A tyrosine at the end of a helix, flanked by a leucine and a histidine, is the landmark of this site on a STAS domain-containing protein from Acidithiobacillus. The binder is an 85-residue helical minibinder. All structures and outcomes here are computed, so statements about binding describe predicted interface quality that no experiment has checked.

Target sequence: MVDGTPKLFLQGDWRVAQLDKALRSFAWAKDGQDCTEISVAELEAADSATLAVLMEWTQQATERGMALRIRGASSNLQELASLYHLQDILPLYHD

Starting binder: EEEEEEEEEEEEEEKKIKKIVKKAMKIASEKAEEYKKKNEKMSEDEAALIIRIQMLGVKFLLADSKKEKKEIIKQLIELLKKLDQ

Computed backbone of the complex, before any changes:
């Protein structure tokens, strides 16, 4: 358990159809930039658009000299990452 | 005031563009699902094209600047032309 480090938990449907709503309610633009870890274990639904969000946030963190960890990725997300050849680029950490 | 009216018109235009962006991202997601159903991986070239479309869509949704959003949509349109080939 990482105490004192900002962590964010994604919830709900983050597939492309609902992504605009999900992003609007999540407030990433202000609060997520200090975040070092994001849990996706509680997502109800995700697709490759969800991966694109995680990729963008990871790139933004790297530009700030930080490493963003993605925890709790489902087998579905891991398969999608493999499909796009992103396993070495997107830091999908096991629990 | 006139600034408020310009912002409302720009917001309506932005909504139309956002709908186009979301449609592009949906097309990209459907392509990925097709490969997943076939238990096949994309070629490096196709994967790069599809993920770039998705990344531009995400950048559009997250962008704060209207100038940046216009730049993104131009690039997105060019990539969609390649995908349609």
């Amino acid at each position: 358990m990482v105490d004192g480090t900002p962590k964010l938990f994604l919830q709900g449907d983050w597939r492309v159809a609902q992504l605009d709503k999900a992003l609007r309610s999540f407030a990433w633009a202000k609060d997520g930039q200090d975040c070092t870890e994001i849990s996706v274990a509680e997502l109800e639904a995700a697709d490759s658009a969800t991966l694109a969000v995680l990729m963008e946030w990871t790139q933004q963190a790297t530009e700030r000299g930080m490493a963003l960890r993605i925890r709790g990725a489902s087998s579905n997300l891991q398969e999608l990452a493999s499909l796009y050849h992103l396993q070495d680029i997107l830091p999908l950490y096991h629990d | 005031e006139e600034e408020e009216e310009e912002e409302e018109e720009e917001e309506e235009e932005e909504k139309k563009i956002k709908k186009i962006v979301k449609k592009a991202m949906k097309i990209a997601s459907e392509k990925a699902e097709e490969y997943k159903k076939k238990n096949e991986k994309m070629s490096e070239d196709e994967a790069a094209l599809i993920i770039r479309i998705q990344m531009l869509g995400v950048k559009f949704l997250l962008a704060d600047s209207k100038k940046e959003k216009k730049e993104i949509i131009k690039q997105l349109i060019e990539l969609l032309k390649k995908l349609d080939q």

That tyrosine is the target's Tyr84, and the binder surrounds it with Ala32, Met42, Ala47, Ile50 and Ile51. From there, the binder's first helix runs past the target's Ser48, Val16 and Asp20, while its second crosses the target's Ala52, Glu56 and Leu23. All mutations are in the binder, and each mutant is built on and compared with the best design so far.

The first mutant combines K26S and K36F, and the predicted effect is neutral. In the first helix, Ser26 only grazes the target's Val16, which the lysine lay against. Phe36 gives up a hydrogen bond to the target's Asn76 and rests on its Glu79 and Leu83 instead. Contact is traded for contact, and the starting design stays.

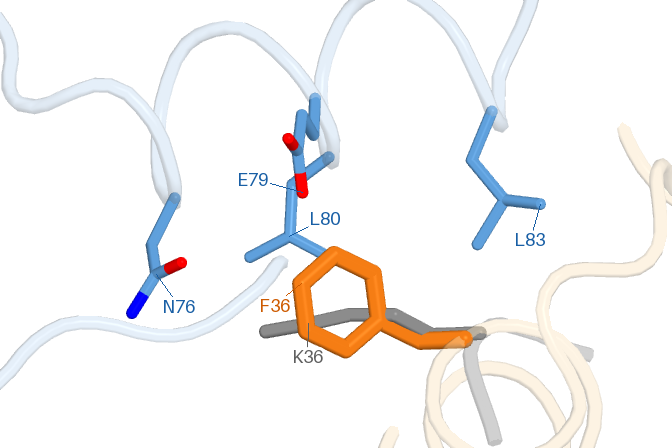
K36F beside the target's Asn76, Glu79, Leu80 and Leu83, with the old side chain gray, the new one orange and target residues blue. Throughout, dashed lines are the polar contacts of just the one model drawn; the text goes by what most predictions agree on, which may be fewer bonds.

With I50M and L62F, both in the second helix, the modelled interface holds steady. Met50 meets the target's Tyr84 just as isoleucine does. Phe62 keeps the target's Leu23 and also reaches its Glu56 and Trp57. There seems to be room for a ring here, but filling it brings no net gain, and neither mutation is kept.

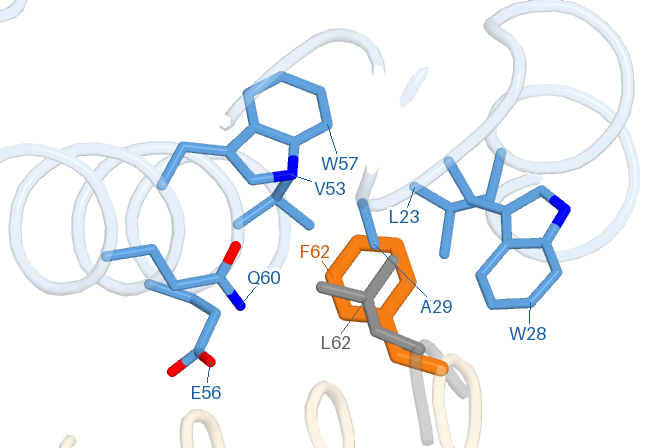
L62F with the target's Leu23, Val53, Glu56 and Trp57.

E40D plus K59E leaves the modelled interaction about as strong as before. Loop position 40 only brushes the target's Leu83 with either acid. Glu59 replaces a salt bridge to the target's Glu56 with a pairing of like charges, which would normally be unfavorable. The contacts don't explain the tolerance, though the bridge appears dispensable in this design.

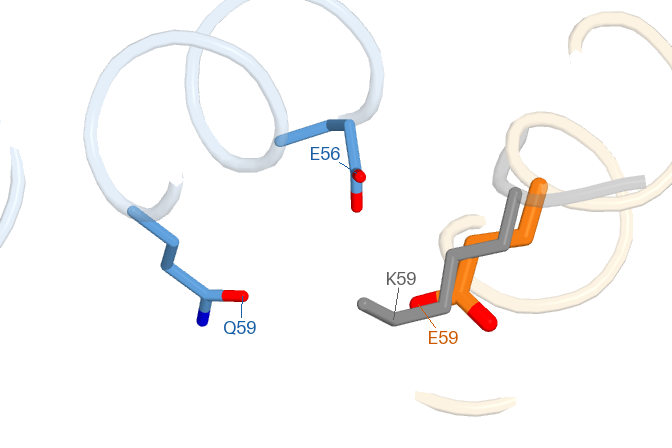
K59E near the target's Glu56 and Gln59.

K22E together with A47S is expected to make little difference. Lys22, in the first helix, has only glancing contact with the target, and glutamate there puts a negative charge near the target's Asp20. Ser47, in the second helix, sits against the target's Tyr84 as alanine does, probably because it is nearly as small.

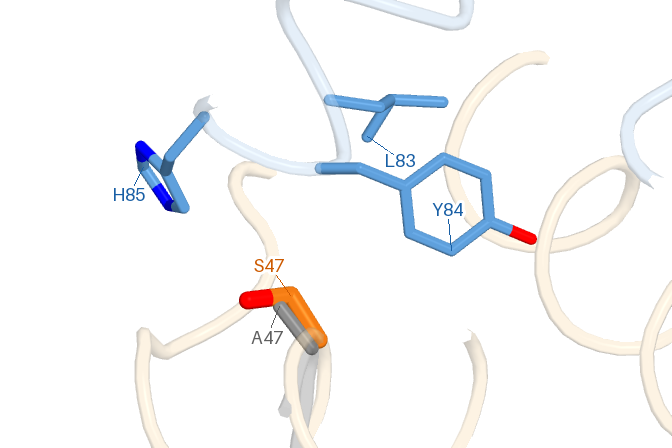
A47S next to the target's Leu83, Tyr84 and His85.

Two loop mutations, E40V and M42Q, also have a neutral predicted effect. Val40 makes no lasting contact. Gln42 stays on the target's Tyr84 but loses methionine's contact with its Leu83 and the backbone hydrogen bond to its His85. The loop apparently tolerates a looser fit, and the starting design remains the reference.

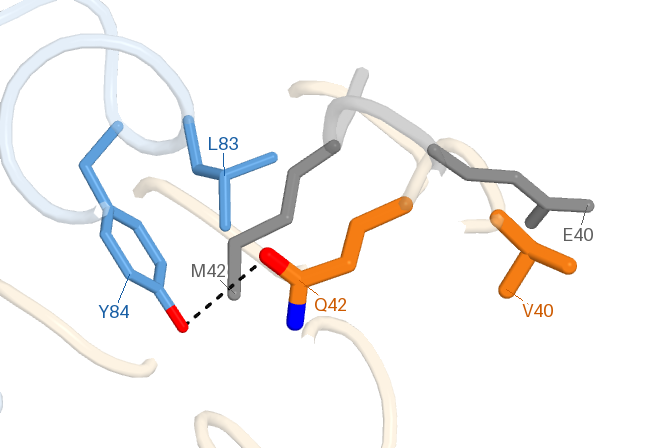
M42Q and E40V with the target's Leu83 and Tyr84.

Pair K36F with I51M and the modelled interface improves. Phe36 again swaps the bond to the target's Asn76 for contact with its Glu79 and Leu83. Met51, in the second helix, keeps the target's Tyr84 and touches its Ala52 in place of its Leu86. An unbranched, flexible side chain may settle into this hydrophobic patch more easily than isoleucine. Since K36F gave no gain alongside K26S, I51M is the likelier contributor, but it is never tested alone. Both mutations carry forward.

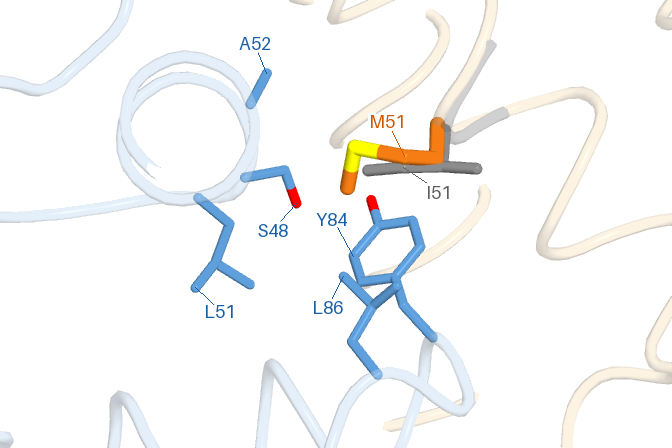
I51M among the target's Leu51, Ala52, Tyr84 and Leu86.

For A32G with K59R, the modelled interaction gets stronger. Gly32, in the first helix, retains only a light touch on the target's Leu83 and Tyr84. Arg59 forms a salt bridge with the target's Glu56 and a hydrogen bond to its Gln59, a double role that suits the broad guanidinium group. The binder's Met51 also picks up the target's Leu51 and Leu86, so removing the methyl at 32 may let the helices seat more snugly. The credit can't be divided, and this becomes the best design so far.

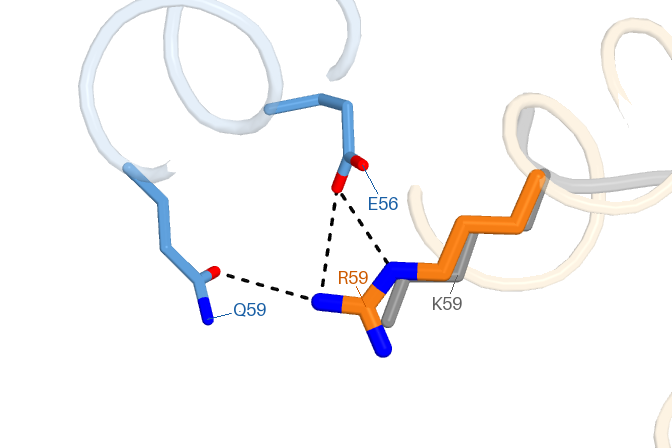
K59R with the target's Glu56 and Gln59.

S29N and Q54S come next, and the modelled interface is essentially unchanged. Asn29, in the first helix, keeps the target's Val16 and hydrogen bonds to its Asp47 and the backbone of its Ser48. Ser54, in the second helix, loses glutamine's hydrogen bond to that serine and its contact with the target's Ala49. A gain and a loss may be cancelling, and the pair is dropped.

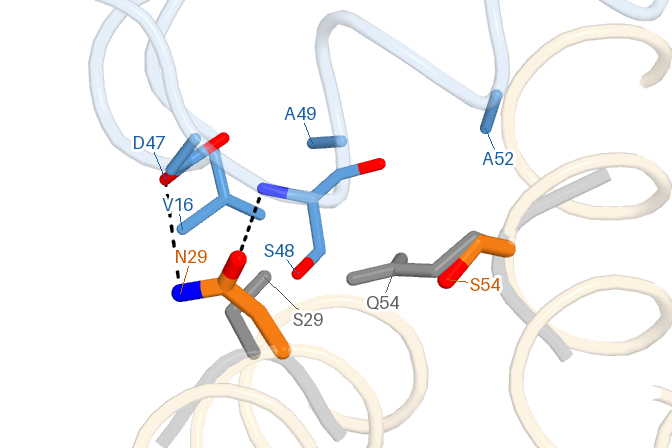
S29N and Q54S around the target's Val16, Asp47, Ser48, Ala49 and Ala52.

M51L with L61Y is expected neither to help nor to hurt. Leu51 still touches the target's Tyr84 and Leu86, exchanging the target's Leu51 and Ala52 for its Met55. Tyr61, late in the second helix, spreads from the target's Leu23 onto its Leu19 and Asp20, while the binder's Lys22 loses the salt bridge it had formed with that aspartate. Leucine looks like a workable substitute at 51, but Met51 stays.

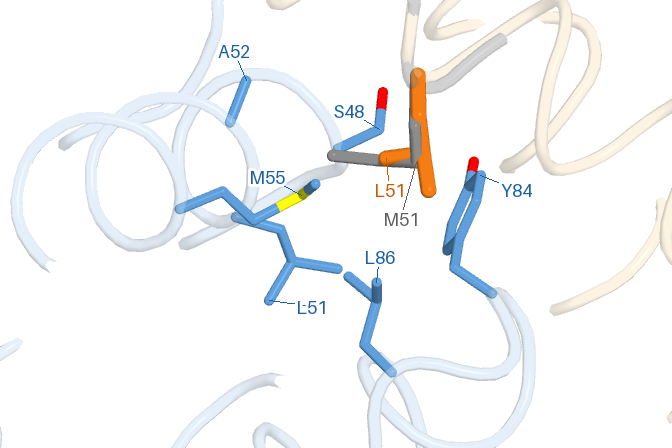
M51L with the target's Leu51, Ala52, Met55, Tyr84 and Leu86.

The predicted effect of M51W plus R59H is negative. Trp51 touches the target's Leu51, Ala52, Met55 and Leu86 but lets go of its Tyr84, perhaps because the rigid indole cannot fit as methionine does. His59 hydrogen bonds to the target's Glu56, without arginine's salt bridge or its link to the target's Gln59. Either could be responsible, though the earlier tolerance of Glu59 points toward the tryptophan. Both are discarded.

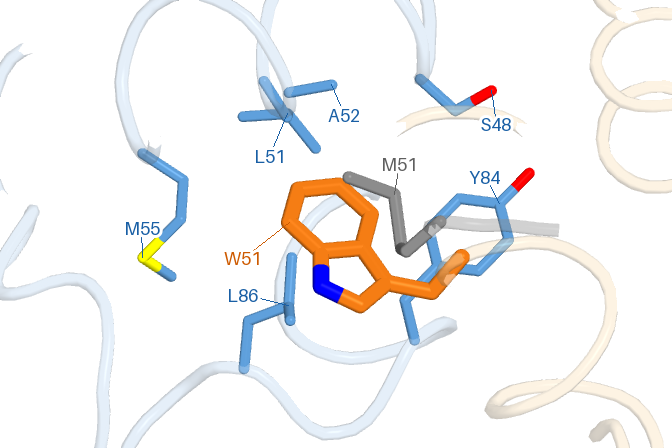
M51W amid the target's Leu51, Ala52, Met55, Tyr84 and Leu86.

Putting two methionines in the first helix, K26M and A28M, leaves the modelled interaction where it was. Met26 makes fuller contact with the target's Val16 than the lysine now does, but the binder's Ser29 slips off that valine. Met28 only skims the target's Ser48 and Tyr84. The added hydrophobic bulk seems to find little to cover.

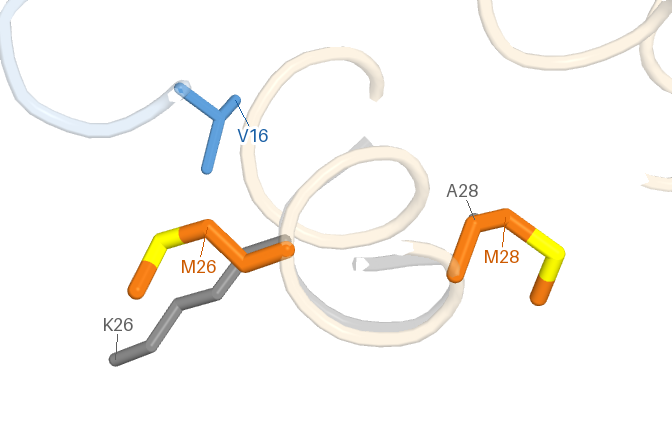
K26M and A28M, shown with the target's Val16.

With E44D and Q54H, the modelled interface deteriorates. Asp44, at the start of the second helix, hydrogen bonds to the target's His85, which glutamate simply lay against. His54 remains against the target's Ser48 and Ala49, but both it and the binder's Ser29 lack the hydrogen bonds previously made to Ser48. Serine at 54 also lost its bond without a net penalty, so an awkward fit of the ring may matter as well. The mutant is set aside.

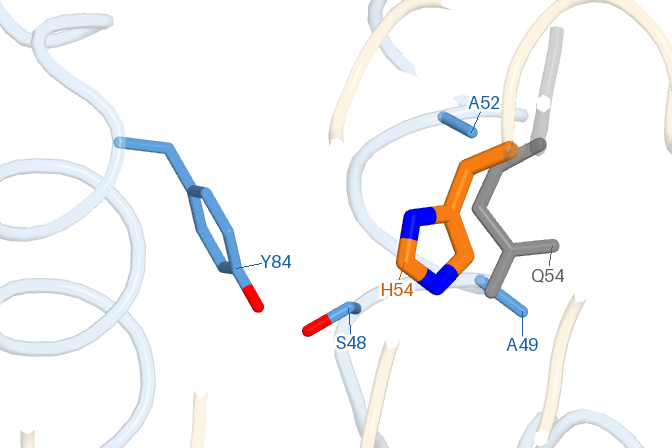
Q54H near the target's Ser48, Ala49, Ala52 and Tyr84.

F36L combined with M51R is expected to hurt. By now Phe36 covers the target's Asn76, Glu79, Leu80 and Leu83, and the smaller leucine reaches only the leucines. Arg51 hydrogen bonds to the backbone of the target's Tyr84 but brings a charge among its Met55, Tyr84 and Leu86, with no salt bridge to offset it. Desolvating that charge is plausibly costly, and the lost coverage at 36 may add to it. Neither is kept.

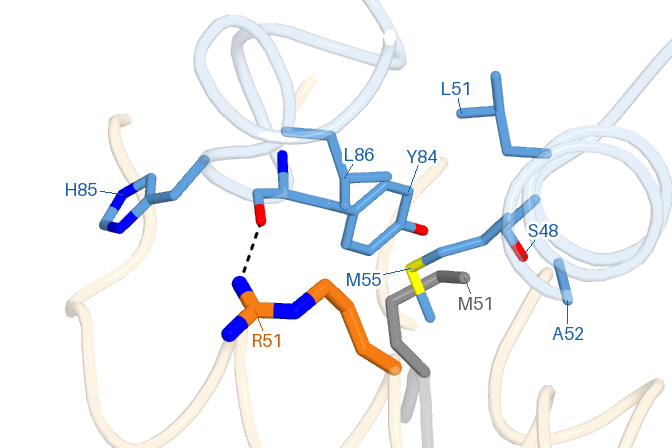
M51R with the target's Met55, Tyr84, His85 and Leu86.

S29G and L61F leave the modelled interface about level. Gly29 gives up the hydrogen bond to the target's Ser48 and the contact with its Val16. Phe61 extends from the target's Leu23 to its Leu19 and Asp20, much as tyrosine did. The ring might offset the loss at 29, but neither aromatic at 61 has come with a net gain.

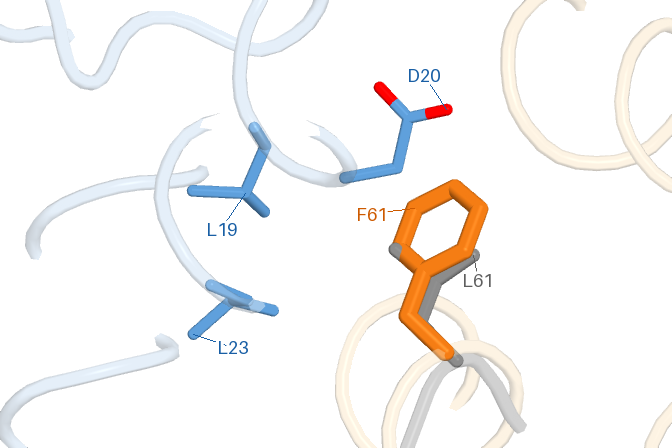
L61F against the target's Leu19, Asp20 and Leu23.

E44D returns, now with K66L, and the predicted effect is neutral. Asp44 both touches and hydrogen bonds to the target's His85, while position 66, in the third helix, has no stable contact before or after. The best design so far stands, and the result suggests that Q54H was the problem in the earlier pairing.

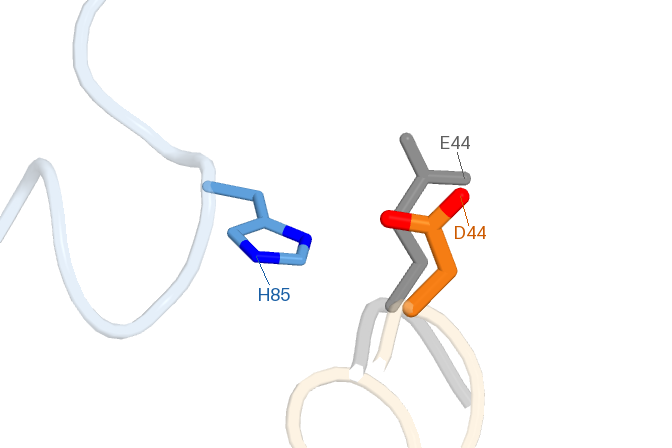
E44D beside the target's His85.

With G32L and I50M, the modelled interaction gets much weaker. Leu32 presses against the target's Leu80, Leu83 and Tyr84, which looks attractive on paper, but the binder's Tyr35 loses the target's Leu83 and its Ser29 loses the target's Val16. Met50 keeps the target's Tyr84 and was tolerated earlier, so G32L is the main suspect. A space that accepts glycine or alanine is probably too tight for leucine, which could wedge the first helix out of place. The pair is rejected.

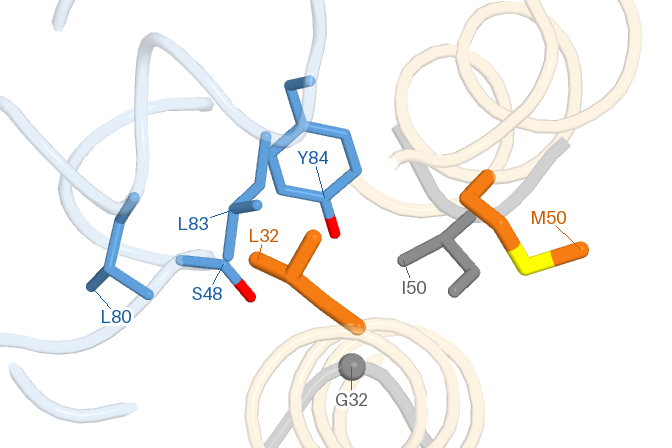
G32L and I50M with the target's Ser48, Leu80, Leu83 and Tyr84.

For S29N with D84L, the predicted effect is positive. Asn29 keeps the target's Val16 and hydrogen bonds to its Asp47 and to both the side chain and backbone of its Ser48, and this time the binder's Gln54 is still in place. The binder's position 84, in the third helix, has no lasting target contact as either residue. The amide's richer bonding is the natural explanation, although an indirect effect of D84L can't be excluded. Both are kept.

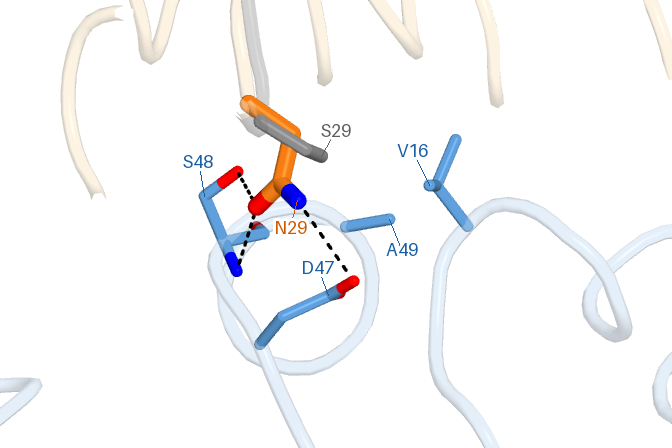
S29N with the target's Val16, Asp47, Ser48 and Ala49.

That mutant is the best overall, carrying S29N, A32G, K36F, I51M, K59R and D84L. Its modelled interface is greatly improved over the start and is predicted with confidence.

Final binder: EEEEEEEEEEEEEEKKIKKIVKKAMKIANEKGEEYFKKNEKMSEDEAALIMRIQMLGVRFLLADSKKEKKEIIKQLIELLKKLLQ

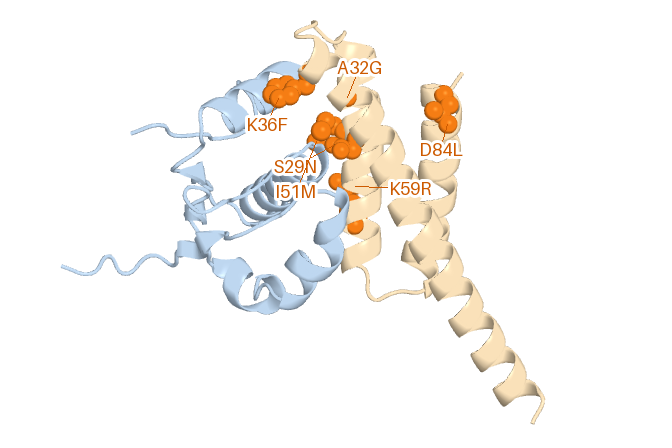
The whole final complex, with the target pale blue, the binder pale orange and side chains that differ from the start as orange spheres.

The predictions favor a close, mostly hydrophobic fit around the target's Leu83, Tyr84 and Leu86, supplied by the binder's Tyr35, Phe36, Met42, Ala47, Ile50 and Met51. They favor a very small residue at binder position 32 and a medium aliphatic one, methionine or leucine, at 51. The binder's Met55, Val58, Leu61 and Leu62 continue the nonpolar surface toward the target's Ala52, Val53 and Leu23, and aromatic rings at 61 or 62 show no net benefit.

For the polar contacts, the predictions favor the amides Asn29 and Gln54 facing the target's Asp47 and Ser48, and Arg59 facing its Glu56 and Gln59, though that charge pairing looks less critical than the fit. The things to avoid are bulk at binder position 32 above all, then tryptophan or arginine at 51 and histidine at 54. Each of these preferences is inferred from paired mutations, but together they suggest that this target rewards side chains sized to the available space more than it rewards extra contacts.